Designing a nanobody against a Eubacterium DUF2147 protein

The target is a DUF2147 domain-containing protein from Eubacterium sp., or possibly one domain of it.

Target sequence: MKKLLMGVLVMACVIFMGSKDASAWTTHDTLEIEAGESLTTRTRIGTNYKISVECTGGNIFGGAYAKTTDRQLKGTFLKNGQKDVIWFDEYTFQGNAKADPDDGAYAKACGQSWIRKYRDVGELNFYSR

Starting nanobody: QVQLVESGGGLVQAGGSLRLSCGASGTSISFSTMGWYRQASGKQRELVASIEVFGGTKYADSVKGRFTISRDNAKNTVYLQMNSLKPEDTAVYYCKAIVYGRGRNDSYWGQGTQVTVSS

Predicted complex (target, then binder):
């Protein structure tokens, strides 16, 4: 009984301390990128965002967009063998906090080659919290 | 080295039309945000129109419905179709490219083309 109570208290303390200091992502969306297609994640409403983009063939563009304006917030262009991580937050929207707290972000990616002779290959991972 | 060259400017009567072109070299515009800016004498340079990588456009309120930005990635060229021109559209028009890269973006400007709209 004393061991169980100590375990519960330790868990409670970790949960309280973890909830403030832990920056766990609450959503995760993945795009598998091939040449000639643009792919889009669903919209996520959050305060902090990350996109992780990796190019494993050809050339890949990945970007982040505000839902209400469809304006590009961030973008990266990668050659084969490169990867990039882009962080942004609610202050990235129009240079300040989001004008609408229900505005959200989505990510979009495509390969550069519109000719099927070369294979653009990569992955975009979109996180929000 | 990225270079942007504007063309298609000139003198036109009010109500007329012009099509500006911006040819890019040293980069592919396919993954650039392209824009047209203008600067009238004695005024600050202002955004006229922009087009993002996936085709999203933005226009200044003063030109909406009259101007159309477009791109031809195969020709590495961006266009501004200007219809129903007014004397207040008189300005030097500049092409801008935002070129994306890993960890940073770079902006490039053309040297400009004069558009003069006579009453």
């Amino acid at each position: 009984m004393k061991k169980l109570l100590m375990g519960v208290l330790v868990m409670a303390c970790v949960i309280f301390m973890g909830s403030k200091d832990a920056s766990a992502w609450t959503t995760h969306d993945t795009l598998e990128i091939e040449a000639g297609e643009s792919l889009t994640t669903r919209t996520r409403i959050g305060t902090n965002y990350k996109i992780s983009v990796e190019c494993t063939g050809g050339n890949i563009f990945g970007g982040a967009y505000a839902k209400t304006t469809d304006r590009q917030l961030k973008g990266t262009f990668l050659k084969n063998g490169q990867k990039d991580v882009i962080w942004f937050d609610e202050y990235t929207f129009q240079g300040n906090a989001k004008a609408d707290p229900d505005d959200g972000a989505y990510a979009k990616a495509c390969g550069q080659s519109w000719i099927r002779k070369y294979r653009d290959v990569g992955e975009l991972n979109f996180y929000s919290r | 080295q990225v270079q942007l060259v504007e063309s298609g400017g000139g003198l036109v009567q009010a109500g007329g039309s012009l099509r500006l072109s911006c040819g890019a070299s040293g980069t592919s515009i396919s993954f650039s945000t392209m824009g047209w800016y203008r600067q009238a004498s004695g005024k600050q340079r202002e955004l006229v129109a922009s087009i993002e990588v996936f085709g999203g456009t933005k226009y200044a309120d003063s030109v909406k419905g009259r101007f159309t930005i477009s791109r031809d990635n195969a020709k590495n060229t961006v266009y501004l179709q200007m219809n129903s021109l007014k004397p207040e559209d008189t300005a030097v028009y500049y092409c801008k490219a935002i070129v994306y890269g890993r960890g940073r973006n770079d902006s490039y400007w053309g040297q400009g083309t004069q558009v003069t709209v006579s009453s």

The site spans target strands bearing Phe61, Tyr65, Phe77, Asp84 and Cys110, along with nearby loops, including Thr69 to Gln72. Numbering is sequential along each chain and follows no antibody scheme. All structures and outcomes here are computed, and none comes from a binding experiment.

Every substitution is in the binder. Each variant is built on and compared with the best design so far, initially the starting nanobody.

Explain whether the variant with phenylalanine 54 to proline and arginine 102 to threonine gains or loses affinity.

Result: It is predicted to lose affinity. In CDR2, the binder's Phe54 rests against target Ser38, Phe61, Tyr65, Lys108, Ala109 and Cys110. In CDR3, its Arg102 lies along target Leu78, Gln82 and Asp84. Both replacements probably reach less surface, though the model cannot place the variant reliably.

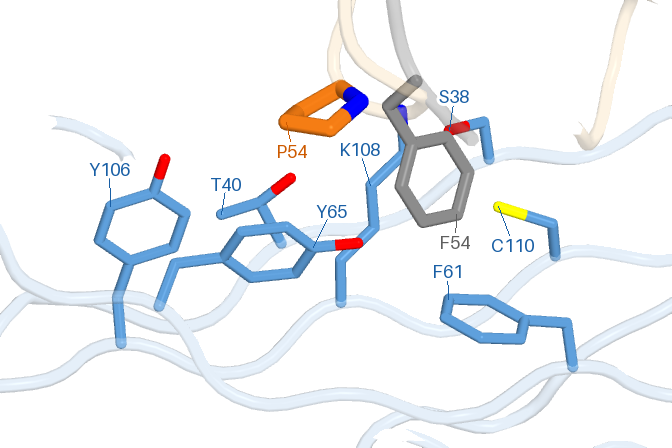
Phenylalanine 54 to proline near target Phe61 and Tyr65, with the old side chain gray, the new one orange and target residues blue. These views use one predicted model apiece and draw its polar contacts as dashes; the description keeps to bonds found in a majority of the models.

If you tried threonine 33 to glycine and tyrosine 100 to tryptophan, what would you anticipate for binding?

Result: A large predicted decline. The binder's Thr33, in CDR1, only grazes target Gln72. Its Tyr100, in CDR3, hydrogen-bonds to that glutamine and covers target Phe61, Gly75 and Thr76. Tryptophan may be too bulky, or glycine may loosen CDR1, but the variant's pose is too uncertain to tell.

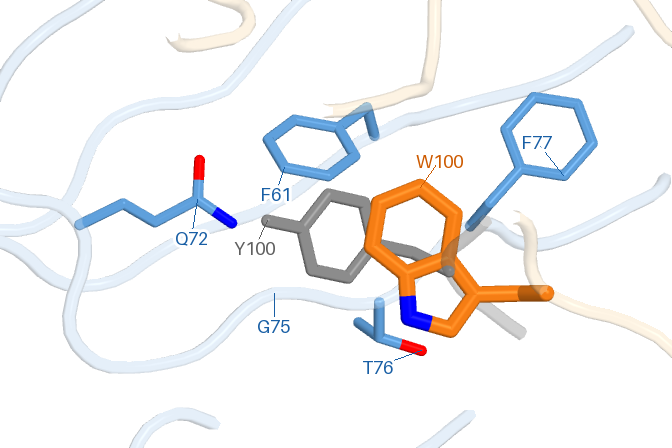
Tyrosine 100 to tryptophan, overlaid on the earlier pose, near target Phe61, Gln72 and Thr76.

Would glycine 101 to asparagine and arginine 102 to asparagine hurt how the binder sticks?

Result: Yes, they are predicted to hurt, and no dependable pose emerges. The binder's Gly101 brushes target Thr76, Phe77 and Asp84, where asparagine might crowd it. Replacing Arg102 also removes a long, positive side chain beside the acidic target Asp84.

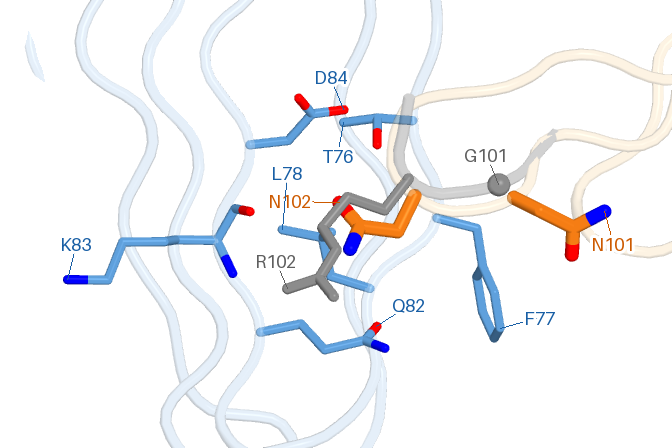
Glycine 101 to asparagine and arginine 102 to asparagine near target Phe77, Leu78 and Asp84.

Determine whether phenylalanine 31 to lysine with glutamate 52 to valine retains, exceeds or falls short of the binding of the best design so far.

Result: It falls far short in the prediction, with its placement unresolved. The binder's Phe31, in CDR1, nestles against target Phe61, Phe77, Cys110 and Gln112, a largely nonpolar patch that probably suits a charge poorly. Its Glu52, in CDR2, meets target Arg71 and Gln72 and hydrogen-bonds to the latter's backbone, which valine's side chain cannot do.

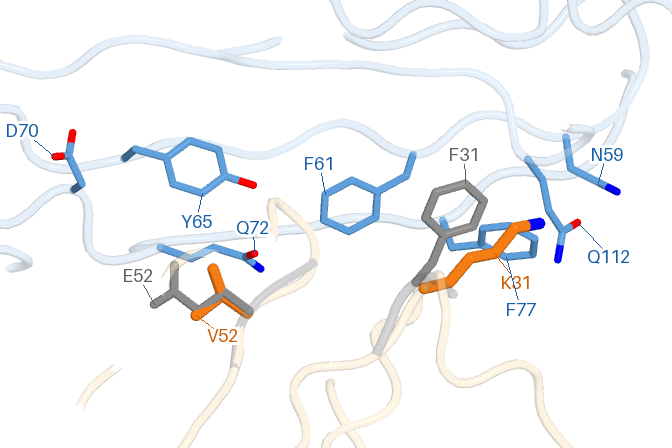
Phenylalanine 31 to lysine and glutamate 52 to valine, overlaid on the earlier pose, near target Phe61, Gln72 and Phe77.

Does the variant with valine 53 to isoleucine and glycine 101 to aspartate hold the target more tightly?

Result: Seemingly not; its modelled grip loosens greatly and its position becomes uncertain. The binder's Val53, in CDR2, touches target Phe61 and may have no room to grow. Aspartate at 101 would bring a negative charge near target Asp84, so repulsion is another candidate.

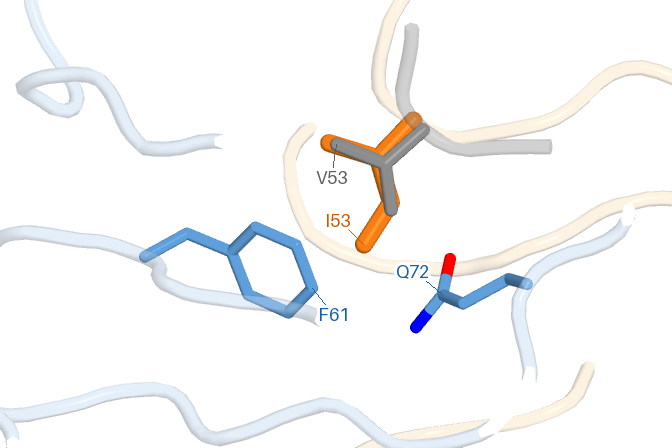
Valine 53 to isoleucine near target Phe61 and Gln72.

Is there any binding penalty from serine 28 to threonine and phenylalanine 54 to methionine?

Result: Yes, a predicted penalty, with no trustworthy pose. The binder's Ser28, in CDR1, has no lasting contact with the target, making position 54 the likelier cause. Methionine is hydrophobic but flexible, and lacks a flat ring to set against target Phe61 and Tyr65.

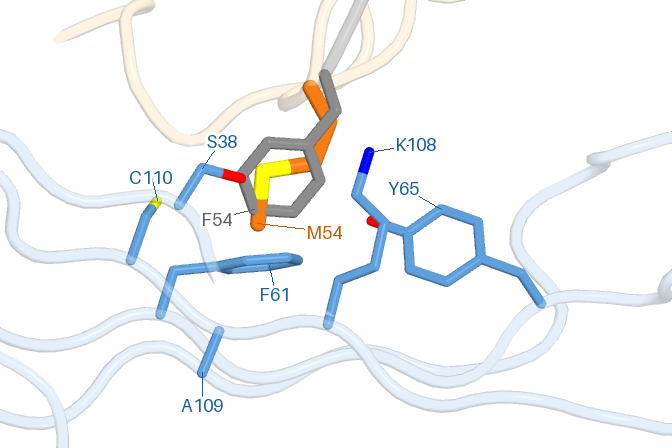
Phenylalanine 54 to methionine near target Phe61, Tyr65 and Cys110.

Explain whether glutamate 52 to asparagine with phenylalanine 54 to tyrosine gains or loses affinity.

Result: It is predicted to lose a great deal, and the model settles on no clear arrangement. Asparagine shortens the binder's reach toward target Arg71 and Gln72. Tyrosine keeps the ring at 54 but adds a hydroxyl, which may not fit such a closely surrounded spot.

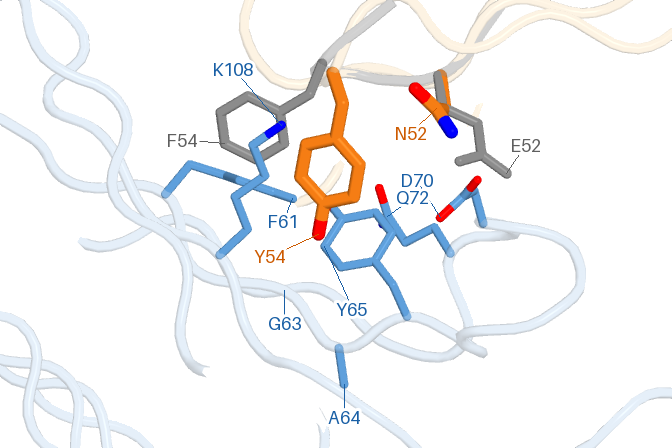
Glutamate 52 to asparagine and phenylalanine 54 to tyrosine, overlaid on the earlier pose, near target Phe61, Tyr65 and Gln72.

What would you anticipate from glutamate 52 to tyrosine and glycine 56 to serine?

Result: A predicted improvement, and this becomes the best design so far. The binder's Tyr52 gives up glutamate's hydrogen bond but still lies against target Arg71 and Gln72, perhaps offering them a broader surface. Where Gly56 had no stable contact, Ser56 in CDR2 touches target Asp70 and hydrogen-bonds to its backbone. Either substitution, or both, could supply the gain.

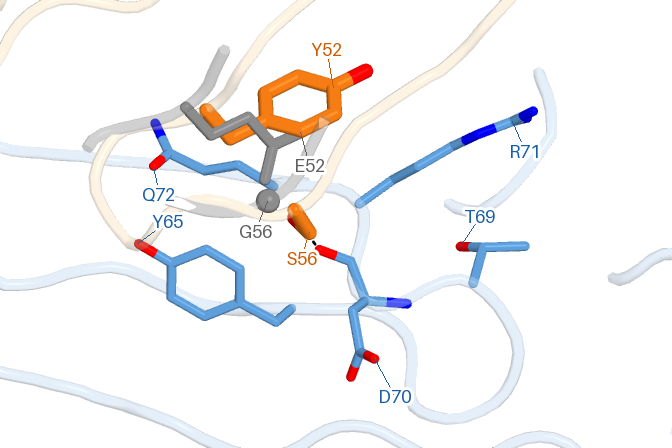
Glutamate 52 to tyrosine and glycine 56 to serine near target Asp70, Arg71 and Gln72.

Would phenylalanine 54 to tyrosine and serine 56 to aspartate hurt binding?

Result: Yes, they are predicted to hurt badly, leaving the pose in doubt. Aspartate replaces the binder's hydrogen-bonding serine with a negative charge beside target Asp70. Tyrosine at 54 has now appeared in two large losses, which suggests a poor fit, though neither tests it alone.

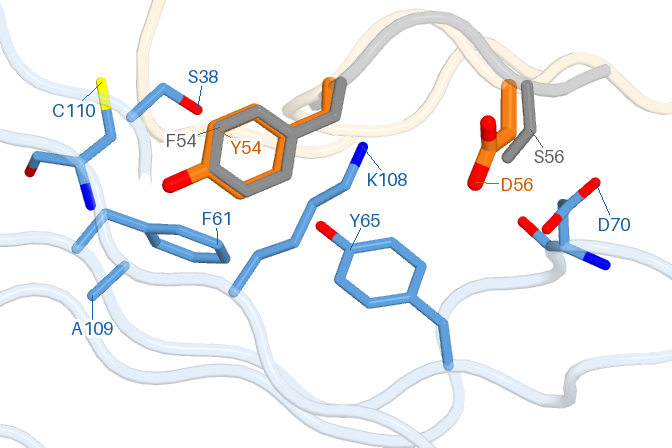
Phenylalanine 54 to tyrosine and serine 56 to aspartate near target Phe61, Tyr65 and Asp70.

Determine whether tyrosine 52 to histidine with lysine 58 to arginine retains, exceeds or falls short of the best design so far.

Result: Its computed binding falls far short, and it cannot be positioned with confidence. Histidine offers target Arg71 and Gln72 a smaller, more polar ring. The binder's Lys58, in CDR2, already presses a positive charge against target Arg71, and arginine would preserve that likely repulsion in a bulkier group.

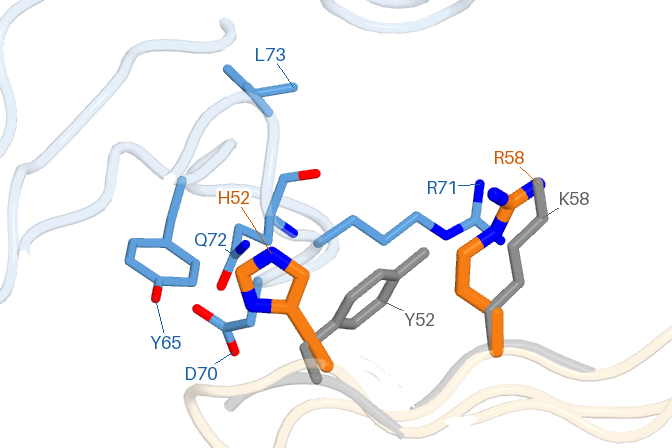
Tyrosine 52 to histidine and lysine 58 to arginine, overlaid on the earlier pose, near target Arg71 and Gln72.

Does the variant with tyrosine 100 to phenylalanine and serine 107 to aspartate hold on more tightly?

Result: Seemingly yes, according to the model, and both substitutions carry forward. The binder's Phe100 still covers target Phe61, Gly75 and Thr76 but loses the hydrogen bond to target Gln72, so the ring appears to matter more than the hydroxyl. Position 107, in CDR3, makes no persistent contact before or after. The contacts alone do not explain the gain.

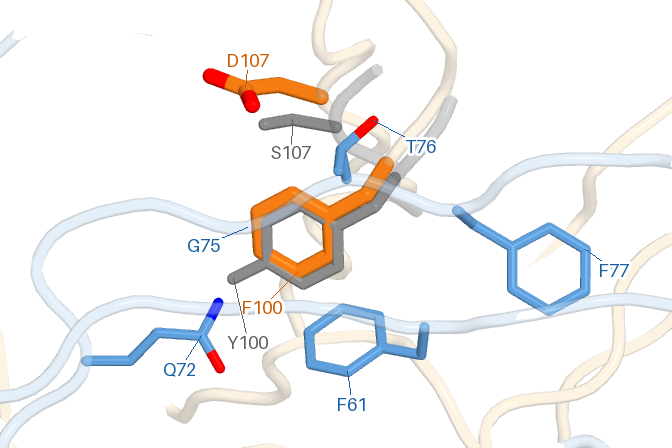
Tyrosine 100 to phenylalanine and serine 107 to aspartate, with target Phe61, Gln72 and Thr76.

Is there any binding penalty from tyrosine 52 to aspartate and arginine 102 to proline?

Result: Yes, a large predicted one. The binder's Asp52 loses the packing on target Arg71 and only skims target Tyr65 and Gln72. Pro102 keeps target Leu78 and Asp84 but misses Gln82 and Lys83, both of which arginine reaches in the best design so far. The binder's Ser56 also loses its hold on target Asp70, suggesting that shorter side chains can unsettle neighboring contacts.

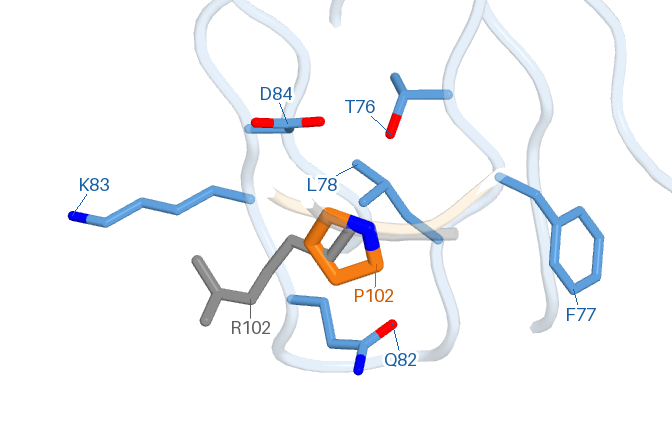
Arginine 102 to proline near target Leu78, Gln82, Lys83 and Asp84.

Explain whether lysine 58 to asparagine with glycine 101 to serine gains or loses affinity.

Result: It is predicted to gain affinity and becomes the best design so far. The binder's neutral Asn58 packs against target Arg71 and hydrogen-bonds to it, where lysine brought a like charge. Ser101, like glycine, only brushes target Thr76, Phe77 and Asp84. Position 58 is the more plausible source of the gain, although it is not tested alone.

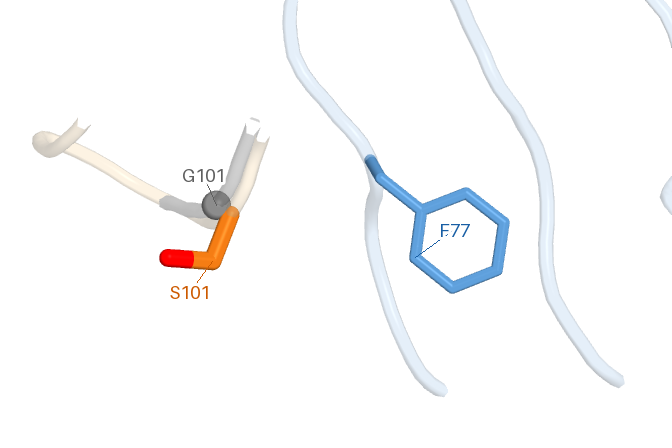
Glycine 101 to serine beside target Phe77.

What would you anticipate from serine 30 to glycine and asparagine 105 to glutamate?

Result: Essentially no predicted change, and neither is kept. Binder position 30, in CDR1, does not engage the target steadily with either residue. Position 105, in CDR3, just grazes target Gly75 both ways, so its new charge probably has little to act on.

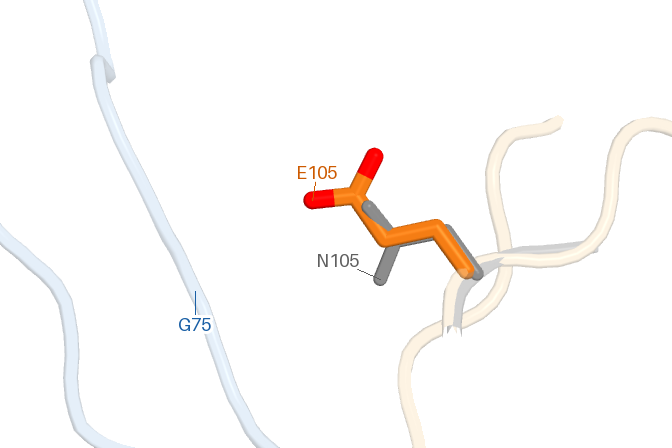
Asparagine 105 to glutamate near target Gly75.

Would serine 28 to aspartate and serine 30 to glycine hurt binding?

Result: No, the model expects no real effect, and the best design so far stands. The binder's Asp28 picks up a faint contact with target Gln112, while position 30 still has no regular partner. This stretch of CDR1 seems peripheral.

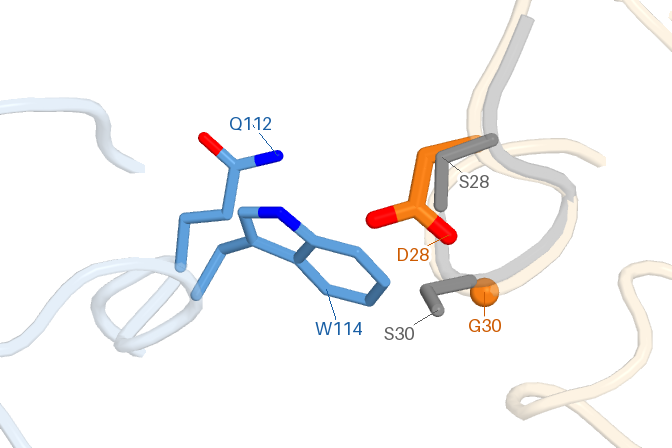
Serine 28 to aspartate and serine 30 to glycine near target Gln112 and Trp114.

Determine whether phenylalanine 54 to leucine with phenylalanine 100 to tyrosine retains, exceeds or falls short of the best design so far.

Result: It falls far short in predicted binding and has no reliable pose. Restoring the binder's Tyr100 may undo an earlier gain, but that residue has sat against target Phe61, Gly75 and Thr76 before. Suspicion therefore leans toward Leu54, whose branched chain may fit poorly against target Phe61 and Tyr65.

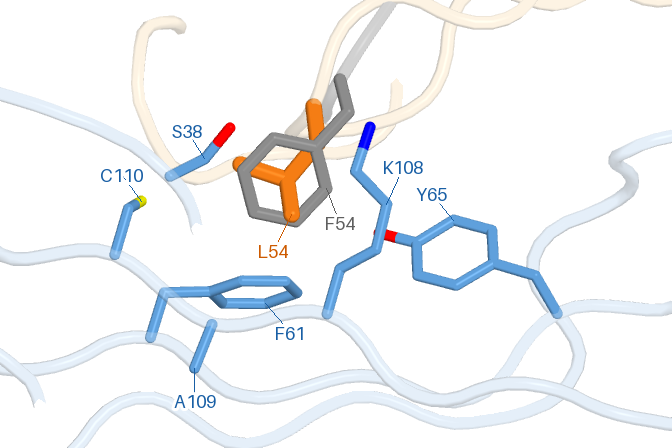
Phenylalanine 54 to leucine near target Phe61, Tyr65 and Cys110.

Does the variant with phenylalanine 54 to histidine and phenylalanine 100 to leucine hold on more tightly?

Result: Seemingly not; its predicted grip is much looser, and where it sits is unclear. Both binder phenylalanines lean on target Phe61. A polar histidine and a nonaromatic leucine probably give that ring poorer company.

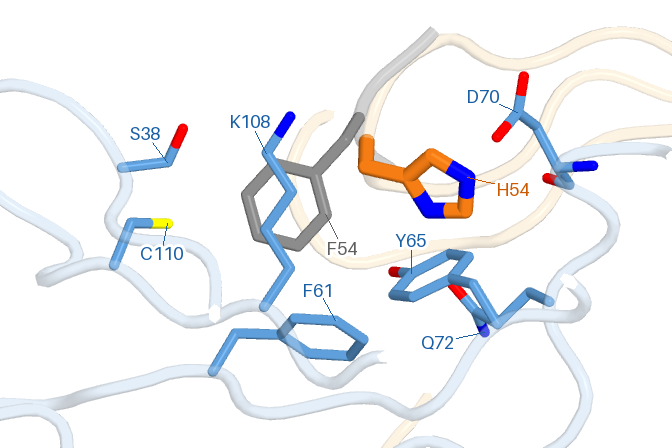
Phenylalanine 54 to histidine, overlaid on the earlier pose, near target Phe61 and Tyr65.

Is there any binding penalty from serine 56 to glycine and glycine 103 to leucine?

Result: Yes, a heavy computed penalty. Gly56 loses the packing and hydrogen bond to target Asp70. In CDR3, Leu103 loses the bond that glycine's backbone makes to target Asp84, perhaps because the loop needs glycine's flexibility. The binder's Asn58 also stops packing on target Arg71, and its Arg102 leaves target Lys83. New contact between its Phe100 and target Gln72 evidently does not compensate.

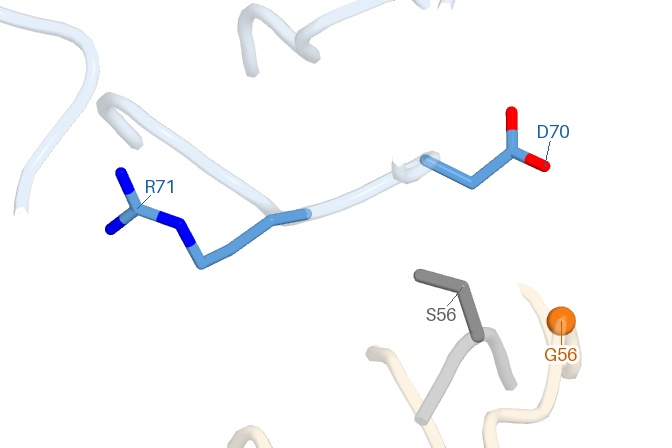
Serine 56 to glycine near target Asp70 and Arg71.

The best design overall carries glutamate 52 to tyrosine, glycine 56 to serine, lysine 58 to asparagine, tyrosine 100 to phenylalanine, glycine 101 to serine and serine 107 to aspartate. It is predicted to bind far better than the start, with a confidently modelled interface in which the binder's unchanged Thr33 hydrogen-bonds to target Gln72.

Final nanobody: QVQLVESGGGLVQAGGSLRLSCGASGTSISFSTMGWYRQASGKQRELVASIYVFGSTNYADSVKGRFTISRDNAKNTVYLQMNSLKPEDTAVYYCKAIVFSRGRNDDYWGQGTQVTVSS

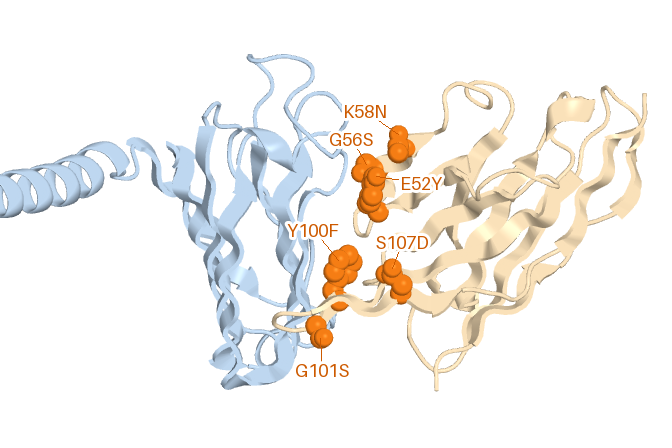
The whole final complex, with the target pale blue, the binder pale orange and side chains that differ from the start as orange spheres.

The predictions favor a hydrophobic cluster around target Phe61, made of binder Phe31, Val53, Phe54 and Phe100. Every variant replacing Phe54 fares worse, even with another aromatic ring. Along the target loop from Asp70 to Gln72, they favor neutral partners: a large ring at binder position 52, a small hydroxyl at 56, an amide at 58 and threonine at 33. Near target Asp84, they favor the long, positive Arg102, a small residue at 101 and glycine at 103. Binder positions 28, 30 and 105 appear to have more latitude.

Because the substitutions come in pairs, these preferences are inferences. They suggest avoiding charge in the hydrophobic cluster, positive residues beside target Arg71, acidic residues beside target Asp70 or Asp84, shorter side chains at binder positions 52 and 102, and extra bulk at 100 or 103.